Student: The target is a DUF3515 domain-containing protein from Ornithinimicrobiaceae: MRPRTGLLAAALGLVSLTACGEGAVRAVPFDASDSAVCLEVAARWPGTIGPYEARVTAVQSEGVAAWGEPPIVARCGKAPPGPTTDPCIDVGGVDWVATVLDDGGTMFTTYGRDPAIEVLVPESYDSHPLLLPPLDDAARVVPQTLGECSSPQG

The starting antibody Fv is: VH: EVQLVQSGAEVKKPGESLKISCKGSGYNFTSYLLGWVRQMPGKGLEWMGDIWPLTSGTTYSEKFKVQVTISADKSISTAYLQWSSLKASDTAMYYCARWNLVGSPKKKYDRDYWGQGTLVTVSS VL: DIVMTQTPLSLSVTPGQPASISCRSSQSLPEDYDIRFFHWYLQKPGQSPQLLIYKVSNRASGVPDRFSGSGSGTDFTLKISRVEAEDVGVYYCSQRLGGILTFGQGTKVEIK

A model of the two together, with the target as the first chain:
Amino acid sequence: MRPRTGLLAAALGLVSLTACGEGAVRAVPFDASDSAVCLEVAARWPGTIGPYEARVTAVQSEGVAAWGEPPIVARCGKAPPGPTTDPCIDVGGVDWVATVLDDGGTMFTTYGRDPAIEVLVPESYDSHPLLLPPLDDAARVVPQTLGECSSPQG
Amino acid sequence: EVQLVQSGAEVKKPGESLKISCKGSGYNFTSYLLGWVRQMPGKGLEWMGDIWPLTSGTTYSEKFKVQVTISADKSISTAYLQWSSLKASDTAMYYCARWNLVGSPKKKYDRDYWGQGTLVTVSS
Amino acid sequence: DIVMTQTPLSLSVTPGQPASISCRSSQSLPEDYDIRFFHWYLQKPGQSPQLLIYKVSNRASGVPDRFSGSGSGTDFTLKISRVEAEDVGVYYCSQRLGGILTFGQGTKVEIK
């Protein structure tokens, strides 16, 4: 009981941050999630995504954040995507590649920015792309130097 | 150029089924949300629901949730609005729209695109 | 769902005079949400609706600078500094929260 739970750590400490019955979100950071640029990204994680509140994560990395239940998970530090046939969308001036996952959720990865930010949206949420705009400021910390989506329709 | 072209006007009787269409062109159909909006004669706009064609995921207005089905066939870039049993109160103009949330400082446009509308008349 | 209430529902305006349309939401709209999803639309006679003002106060491409939007919380306003004949139509506010879009009832603007 130990080490981490500074909040309960002391082990003897008492209360975990999960007193409301929701567990801490388990998300594995990328190796670069604690890089200097991802710390700047993390300073701009939104407090909420729409009606969904921020959650405590089990991992000790500022480059990882989560909101809602089931959790929407953002991770800074992903290798930028190469050319792809997956859809590439402009949301609020940030280009994202959208990949449908086997479980029906959607993975969004920033395009043209190194490192990339990955956002995992569980299937159960409505209107997955509408969840991205609160992340615009965080995403724009990393300049878009590697190209834009090939078909930005206005 | 982005275009949304809707199917033609319909005259139906109560109890009949109907499926109207919205074909998108000039953009990647699977990349954007598409919504349906009702306008009853002389009345305002009512959002009915959205679909994201990439996943076929839908979100419905609570008012319309059990009254209509929204679907898409991404292989032909077409979205649909469908009734299993029309009522006279379904008489209205129906628009499809492609939503776009926010432009960026680097892009000049932040626009929605709307279809021309499909008039549905349901009369006994 | 959030209810958006517009006032007035109808305006008859002498050309060249100002007009003001109010839109009130049934609950406060979060600041980061307001900025992204609160819009005004114009539906001219016989036409599909068109985006007029997005994110509370930003004019869509091609919209004259006589149109302005403002507001926060529950209260939002569209102003037309000098109404012209081409401004005739029905104006709608709109918002999204949690993916659910709602429109106001519309305000019909006519020239008298």
């Amino acid at each position: 009981m130990r080490p981490r739970t500074g909040l309960l750590a002391a082990a003897l400490g008492l209360v975990s941050l999960t007193a409301c019955g929701e567990g801490a979100v388990r998300a594995v950071p990328f190796d670069a999630s604690d890089s200097a640029v991802c710390l700047e990204v993390a300073a701009r994680w939104p407090g909420t995504i729409g009606p969904y509140e921020a959650r405590v994560t089990a991992v000790q990395s500022e480059g990882v954040a989560a909101w809602g239940e089931p959790p929407i998970v953002a991770r800074c530090g992903k290798a930028p995507p190469g050319p792809t046939t997956d859809p590439c969308i402009d949301v609020g001036g940030v280009d994202w590649v959208a990949t449908v996952l086997d479980d029906g959720g959607t993975m969004f990865t920033t395009y043209g920015r190194d490192p990339a930010i990955e956002v995992l949206v569980p299937e159960s949420y409505d209107s997955h792309p509408l969840l991205l705009p609160p992340l615009d400021d965080a995403a724009r910390v990393v300049p878009q130097t590697l190209g834009e989506c090939s078909s930005p329709q206005g | 150029e982005v275009q949304l072209v809707q199917s033609g006007a319909e005259v139906k009787k109560p109890g009949e089924s109907l499926k109207i269409s919205c074909k998108g062109s000039g953009y990647n159909f699977t990349s954007y949300l598409l919504g349906w909006v009702r306008q009853m004669p002389g009345k305002g706009l009512e959002w009915m629901g959205d679909i994201w064609p990439l996943t076929s995921g839908t979100t419905y207005s609570e008012k319309f949730k059990v009254q209509v089905t929204i679907s898409a066939d991404k292989s032909i870039s077409t979205a649909y609005l469908q009734w299993s049993s029309l009522k006279a109160s379904d008489t209205a103009m129906y628009y499809c729209a492609r939503w776009n949330l926010v432009g960026s400082p680097k892009k000049k446009y932040d626009r929605d695109y709307w279809g021309q509308g499909t008039l549905v008349t349901v009369s006994s | 769902d959030i209810v958006m209430t517009q006032t007035p529902l109808s305006l008859s305006v002498t050309p060249g005079q100002p007009a003001s349309i109010s839109c009130r939401s049934s609950q406060s709209l979060p600041e980061d949400y307001d900025i992204r999803f609160f819009h005004w639309y114009l539906q001219k006679p016989g036409q599909s609706p068109q985006l007029l003002i997005y994110k509370v106060s930003n004019r869509a491409s091609g919209v004259p600078d006589r149109f302005s939007g403002s507001g926060s919380g529950t209260d939002f306003t569209l102003k037309i500094s000098r109404v012209e004949a081409e401004d005739v139509g029905v104006y709608y506010c709109s918002q999204r929260l949690g993916g659910i879009l709602t429109f106001g009832q519309g305000t019909k603007v006519e020239i008298k």

Where do they meet?

Tutor: Every structure and binding change here comes from a prediction model, not from measurement. Numbering is sequential along each chain, and antibody residues carry VH or VL.

The site spans a target strand around Ile89 and Asp90 and a helical stretch from Pro129 to Asp136. VH Trp52 rests on target Pro129, while VH Leu33, VH Leu101, VL Phe37 and VL Arg96 surround target Leu130. VH Lys107 pairs with target Asp90 and Glu148.

Student: What does VL R36F do?

Tutor: VL Arg36, in CDR-L1, lies against target Pro133, hydrogen-bonds to its backbone and forms a salt bridge with Asp136. Predicted affinity holds about level, so the parent sequence stays. Phenylalanine keeps only the proline contact, where nonpolar packing may offset the lost polar bonds.

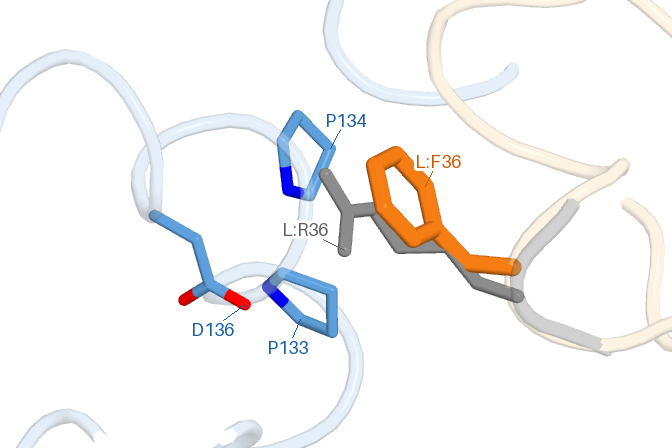
VL R36F, with the old side chain gray, the new one orange, and target Pro133, Pro134 and Asp136 blue. Throughout, dashed lines are the polar contacts of just the one model drawn; a bond that most other predictions lack is treated as absent in the text.

Student: And VH V102G?

Tutor: VH Val102, in CDR-H3, sits against target Gly92, and their backbones share a hydrogen bond. This candidate comes out ahead in the prediction and becomes the parent sequence. Glycine only grazes target Gly92 and Gly93, and VH Leu101 now makes the backbone bond. Removing the side chain may let the loop settle against this glycine turn.

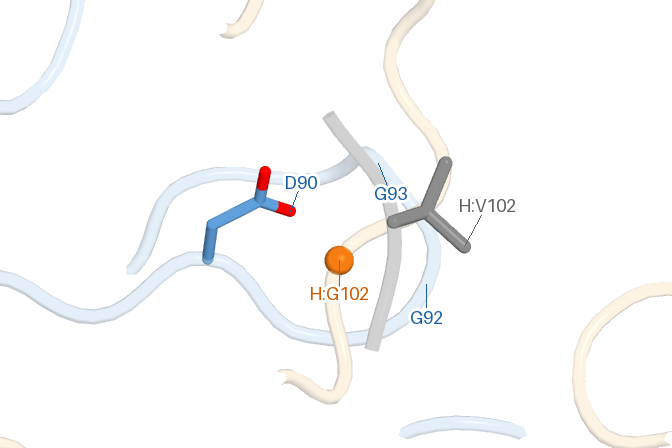
VH V102G beside target Asp90, Gly92 and Gly93.

Student: What about VH S31R/L101R/S104D?

Tutor: VH Ser31 brushes target Pro87 through Ile89, and VH Ser104 brushes Asp90 and Gly93. VH Leu101 contacts target Val91 and bonds to Gly92. Predicted affinity falls sharply. The model cannot place this antibody reliably, so new contacts are unknown. A charge replacing a packed leucine could be costly, as could an acid near target Asp90, but neither is isolated.

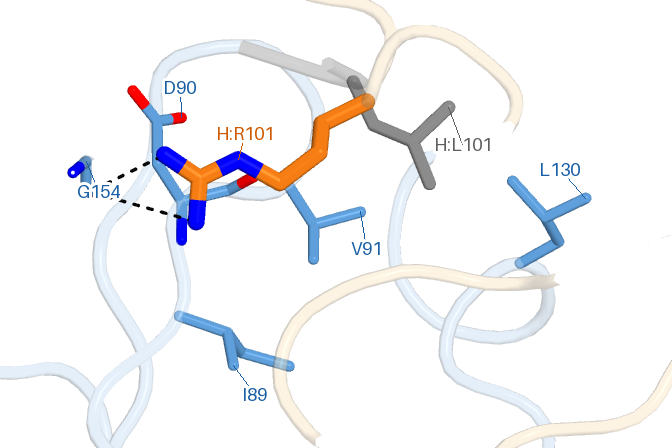
VH L101R with target Ile89, Asp90, Val91 and Leu130.

Student: How does VH K107R fare?

Tutor: VH Lys107, in CDR-H3, now leans on target Asp90 and forms salt bridges with Asp95 and Glu148. The candidate comes out behind in the prediction. Arginine holds no lasting contact, although VL Tyr33 gains one with target Pro134. Keeping the charge is apparently not enough to keep the bridges in this background.

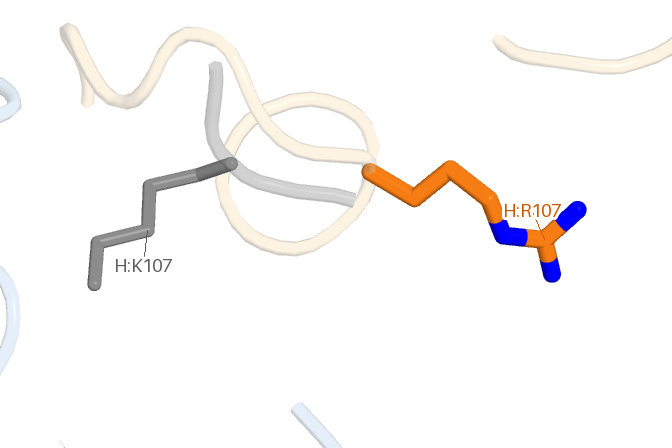
VH K107R, with no target residue near enough to draw.

Student: What happens with VH Y32I/G57V/G103P?

Tutor: VH Tyr32, in CDR-H1, rests on target Pro152. VH Gly57 skims target Asp126, and VH Gly103 skims Asp90, Gly92 and Gly93. By the model, this candidate is far less likely to bind. The isoleucine and proline make no stable contact, and valine only grazes target Tyr125 through Ser127. Lost aromatic packing or a stiffened CDR-H3 could be responsible.

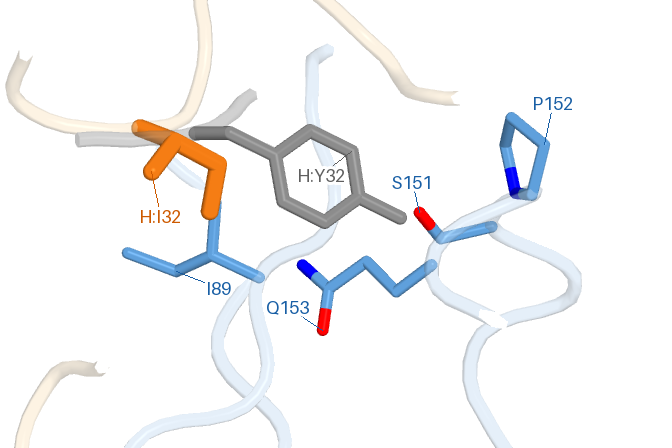
VH Y32I with target Ile89, Ser151, Pro152 and Gln153.

Student: And VL R36F on the current parent sequence?

Tutor: Here VL Arg36 pairs with target Asp136 but also sits near the positive Arg140. Predicted affinity is essentially unchanged, and the change is not kept. Phenylalanine has no lasting contact, while VL Tyr33 reaches target Pro134. Losing an attraction and a repulsion together may roughly cancel.

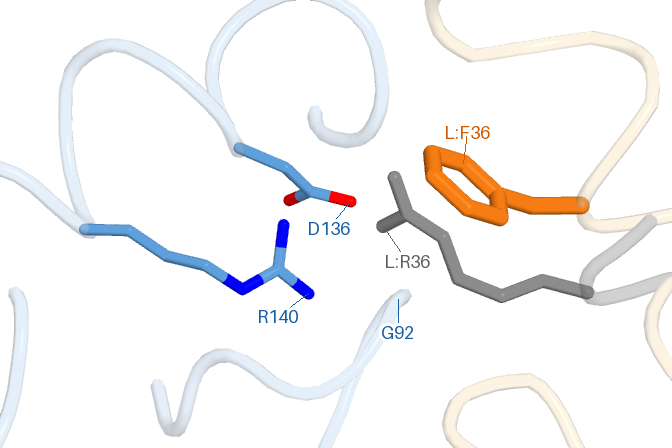
VL R36F with target Gly92, Asp136 and Arg140.

Student: What does VH W52V do?

Tutor: VH Trp52, in CDR-H2, nestles among target Ala98, Phe108, Ser127, His128 and Pro129. The candidate comes out far behind in the prediction, and no dependable binding arrangement emerges. Valine is probably too small to cover the surface that the broad indole ring spans.

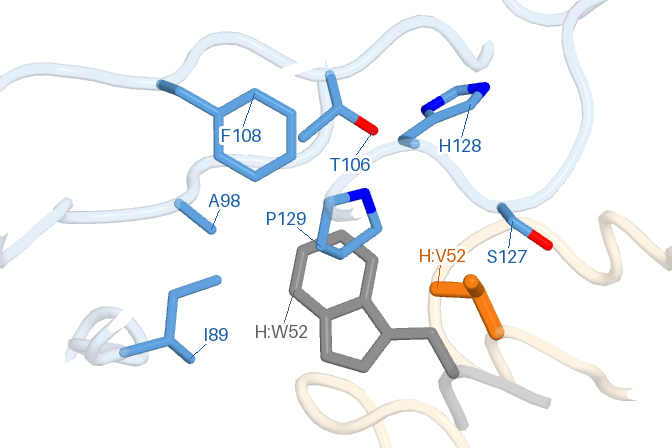
VH W52V with target Ala98, Phe108, His128 and Pro129.

Student: And VH G102F?

Tutor: VH Gly102 lightly contacts target Gly92 and Gly93. Predicted affinity falls. Yet phenylalanine reaches target Leu130, VH Lys106 pairs with Glu148, and VL Tyr33 meets Pro134, so the contacts do not explain the loss. Since glycine beats both valine and phenylalanine, small size or backbone freedom may matter more here.

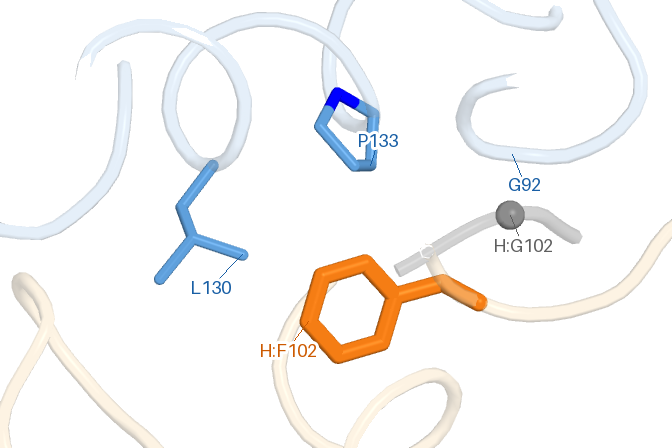
VH G102F with target Gly92, Leu130 and Pro133.

Student: What about VH S31D/L54I with VL R36A?

Tutor: VH Ser31 grazes the target around Cys88, VH Leu54 in CDR-H2 covers target Pro87 and Val100, and VL Arg36 pairs with target Asp136. The model makes this candidate less likely to bind. Aspartate bonds to the backbone of target Cys88, but isoleucine loses Val100 and alanine loses the salt bridge. VH Asp110 also ends up near target Asp90. Poorer packing and acid repulsion may both contribute.

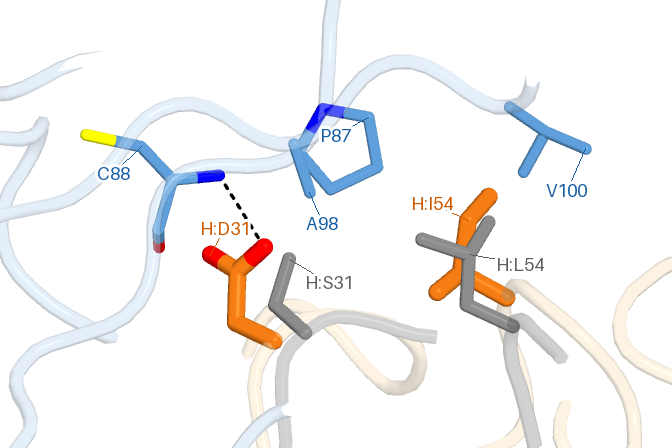
VH S31D/L54I with target Pro87, Cys88, Ala98 and Val100.

Student: How does VH T30A fare?

Tutor: VH Thr30, in CDR-H1, just reaches target Pro87. The prediction is about even, so the parent sequence stays. Alanine drops that contact, and VL Tyr33 picks up target Pro134. The threonine probably contributes little.

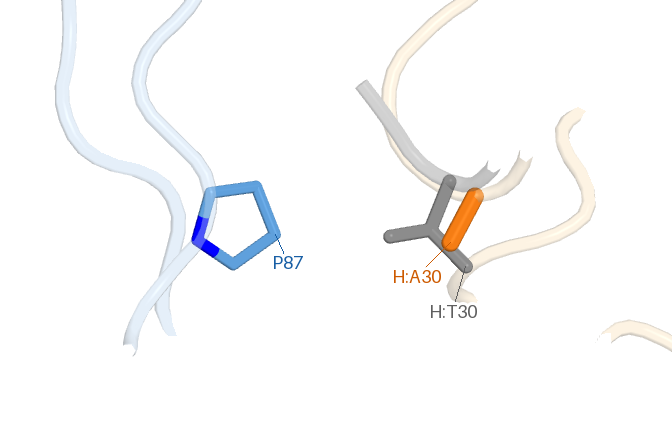
VH T30A with target Pro87.

Student: And VH G102F/S104E with VL Y33R?

Tutor: VH Gly102 and VH Ser104 skim the target around Gly93, while VL Tyr33, in CDR-L1, lies on target Pro133. Predicted affinity falls steeply. Phenylalanine meets target Asp90 and Val91, and glutamate finds no steady partner. Arginine rests on target Pro134, bonds to its backbone and pairs with Asp137. These gains do not explain the result. VH G102F is unfavorable alone, and the other changes may deepen the loss.

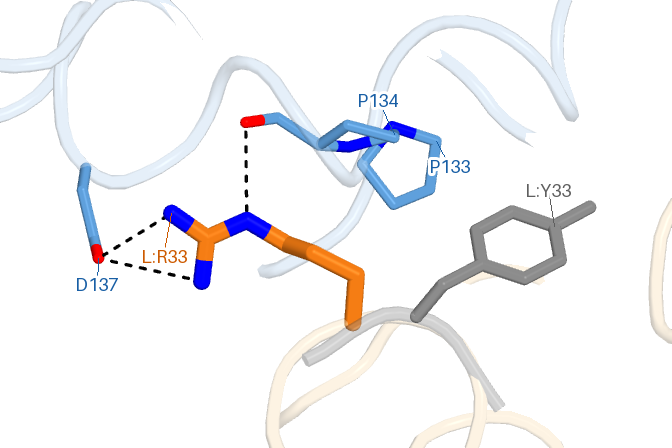
VL Y33R with target Pro133, Pro134 and Asp137.

Student: What about VH S104N/K107R with VL G98D?

Tutor: VH Ser104 brushes target Asp90 and Gly93, and VH Lys107 bridges to target Asp95 and Glu148. VL Gly98, in CDR-L3, has no stable contact. Predicted affinity rises, and all three changes enter the parent sequence. Arginine forms salt bridges with target Asp90, Asp95 and Glu148. Asparagine grazes target Asp90, Gly93 and Glu148, and aspartate just reaches Gly50. Arginine's broad charged group suits clustered acids, but VH K107R alone loses ground, so its companions may help position it.

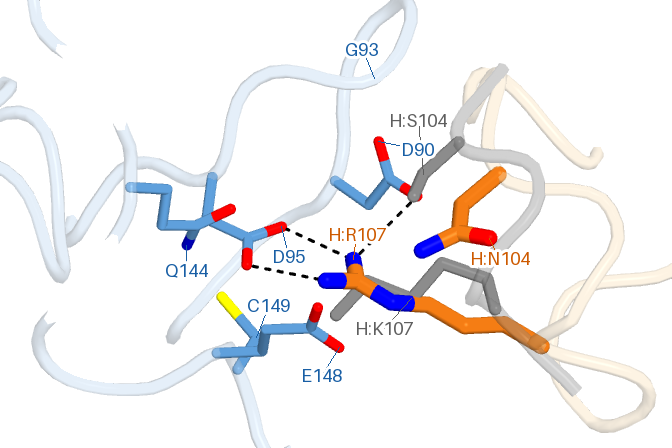
VH S104N/K107R with target Asp90, Gly93, Asp95 and Glu148.

Student: What happens with VH N104S and VL I35Y/L97D?

Tutor: VH Asn104 lightly touches that acidic patch, while VL Ile35 and VL Leu97 have no lasting target contact. This candidate comes out behind in the prediction. None of the new residues engages the target, and the antibody shifts, parting VH Leu101 from target Leu130 and VL Tyr33 from Pro133. The effect may run through loop shape, with no single change identifiable as the cause.

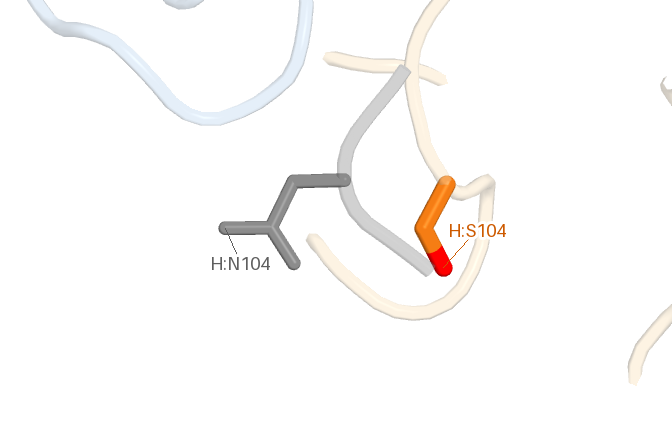
VH N104S, with no target residue near enough to draw.

Student: And VH R111S?

Tutor: VH Arg111, in CDR-H3, makes no stable target contact. The candidate is about as likely to bind, by the model, and is not carried forward. Serine makes none either, suggesting that this position has little role at the interface.

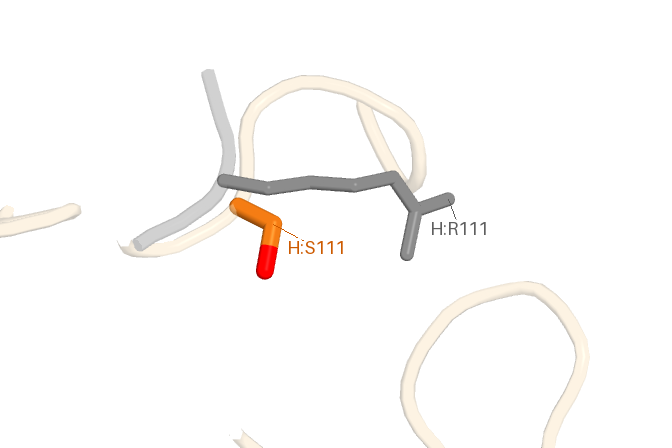
VH R111S, with no target residue close enough to show.

Student: What does VH Y109S do?

Tutor: VH Tyr109, in the same loop, also lacks a lasting target contact. Predicted affinity falls. Serine hydrogen-bonds to target Asp90, but the antibody shifts. VH Ser31 and VH Tyr32 gain target Ile89, and VH Leu33 gains Ser127, while VH Leu101 loses Gly92 and Leu130 and VL Tyr33 loses Pro133. The tyrosine may support the loop from within.

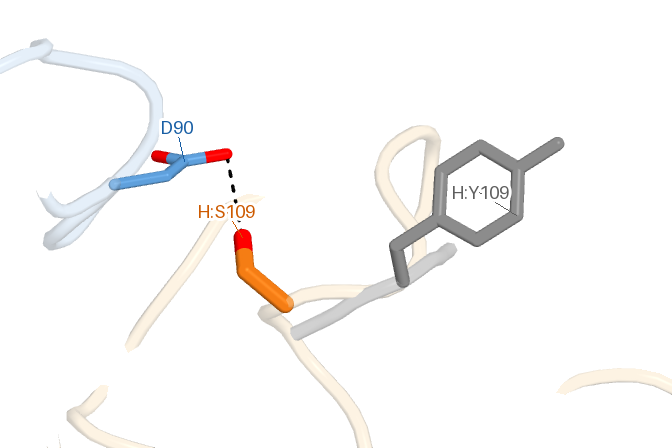
VH Y109S with target Asp90.

Student: Which design is best overall?

Tutor: The one with VH V102G/S104N/K107R and VL G98D. It comes out far ahead of the start in the prediction, with moderate confidence in its modelled interface. Its sequence is: VH: EVQLVQSGAEVKKPGESLKISCKGSGYNFTSYLLGWVRQMPGKGLEWMGDIWPLTSGTTYSEKFKVQVTISADKSISTAYLQWSSLKASDTAMYYCARWNLGGNPKRKYDRDYWGQGTLVTVSS VL: DIVMTQTPLSLSVTPGQPASISCRSSQSLPEDYDIRFFHWYLQKPGQSPQLLIYKVSNRASGVPDRFSGSGSGTDFTLKISRVEAEDVGVYYCSQRLDGILTFGQGTKVEIK

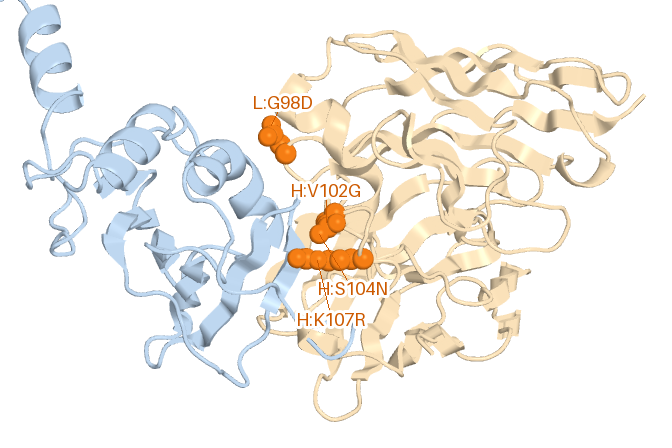
The final complex, with the target pale blue, the antibody pale orange and the changed side chains as orange spheres.

Student: What does this target want from a binder?

Tutor: The predictions favor a large aromatic at VH 52, against target Phe108 and Pro129. The best model also places leucines at VH 33 and VH 101 on target Leu130, VH Leu54 on Pro87 and Val100, and VL Tyr33 and VL Phe37 on Pro133. In CDR-H3, the predictions favor glycine at VH 102, beside the backbone bond to target Gly92, and a positive residue at VH 107 facing target Asp90, Asp95 and Glu148. Arginine there comes out ahead only alongside VH S104N and VL G98D.

VL R36F, VH T30A and VH R111S look tolerated. The predictions argue against shrinking VH Trp52 or VH Tyr109 and against bulk at VH 102. With less certainty, because the changes come in groups, they also disfavor a charge at VH 101 or proline at VH 103.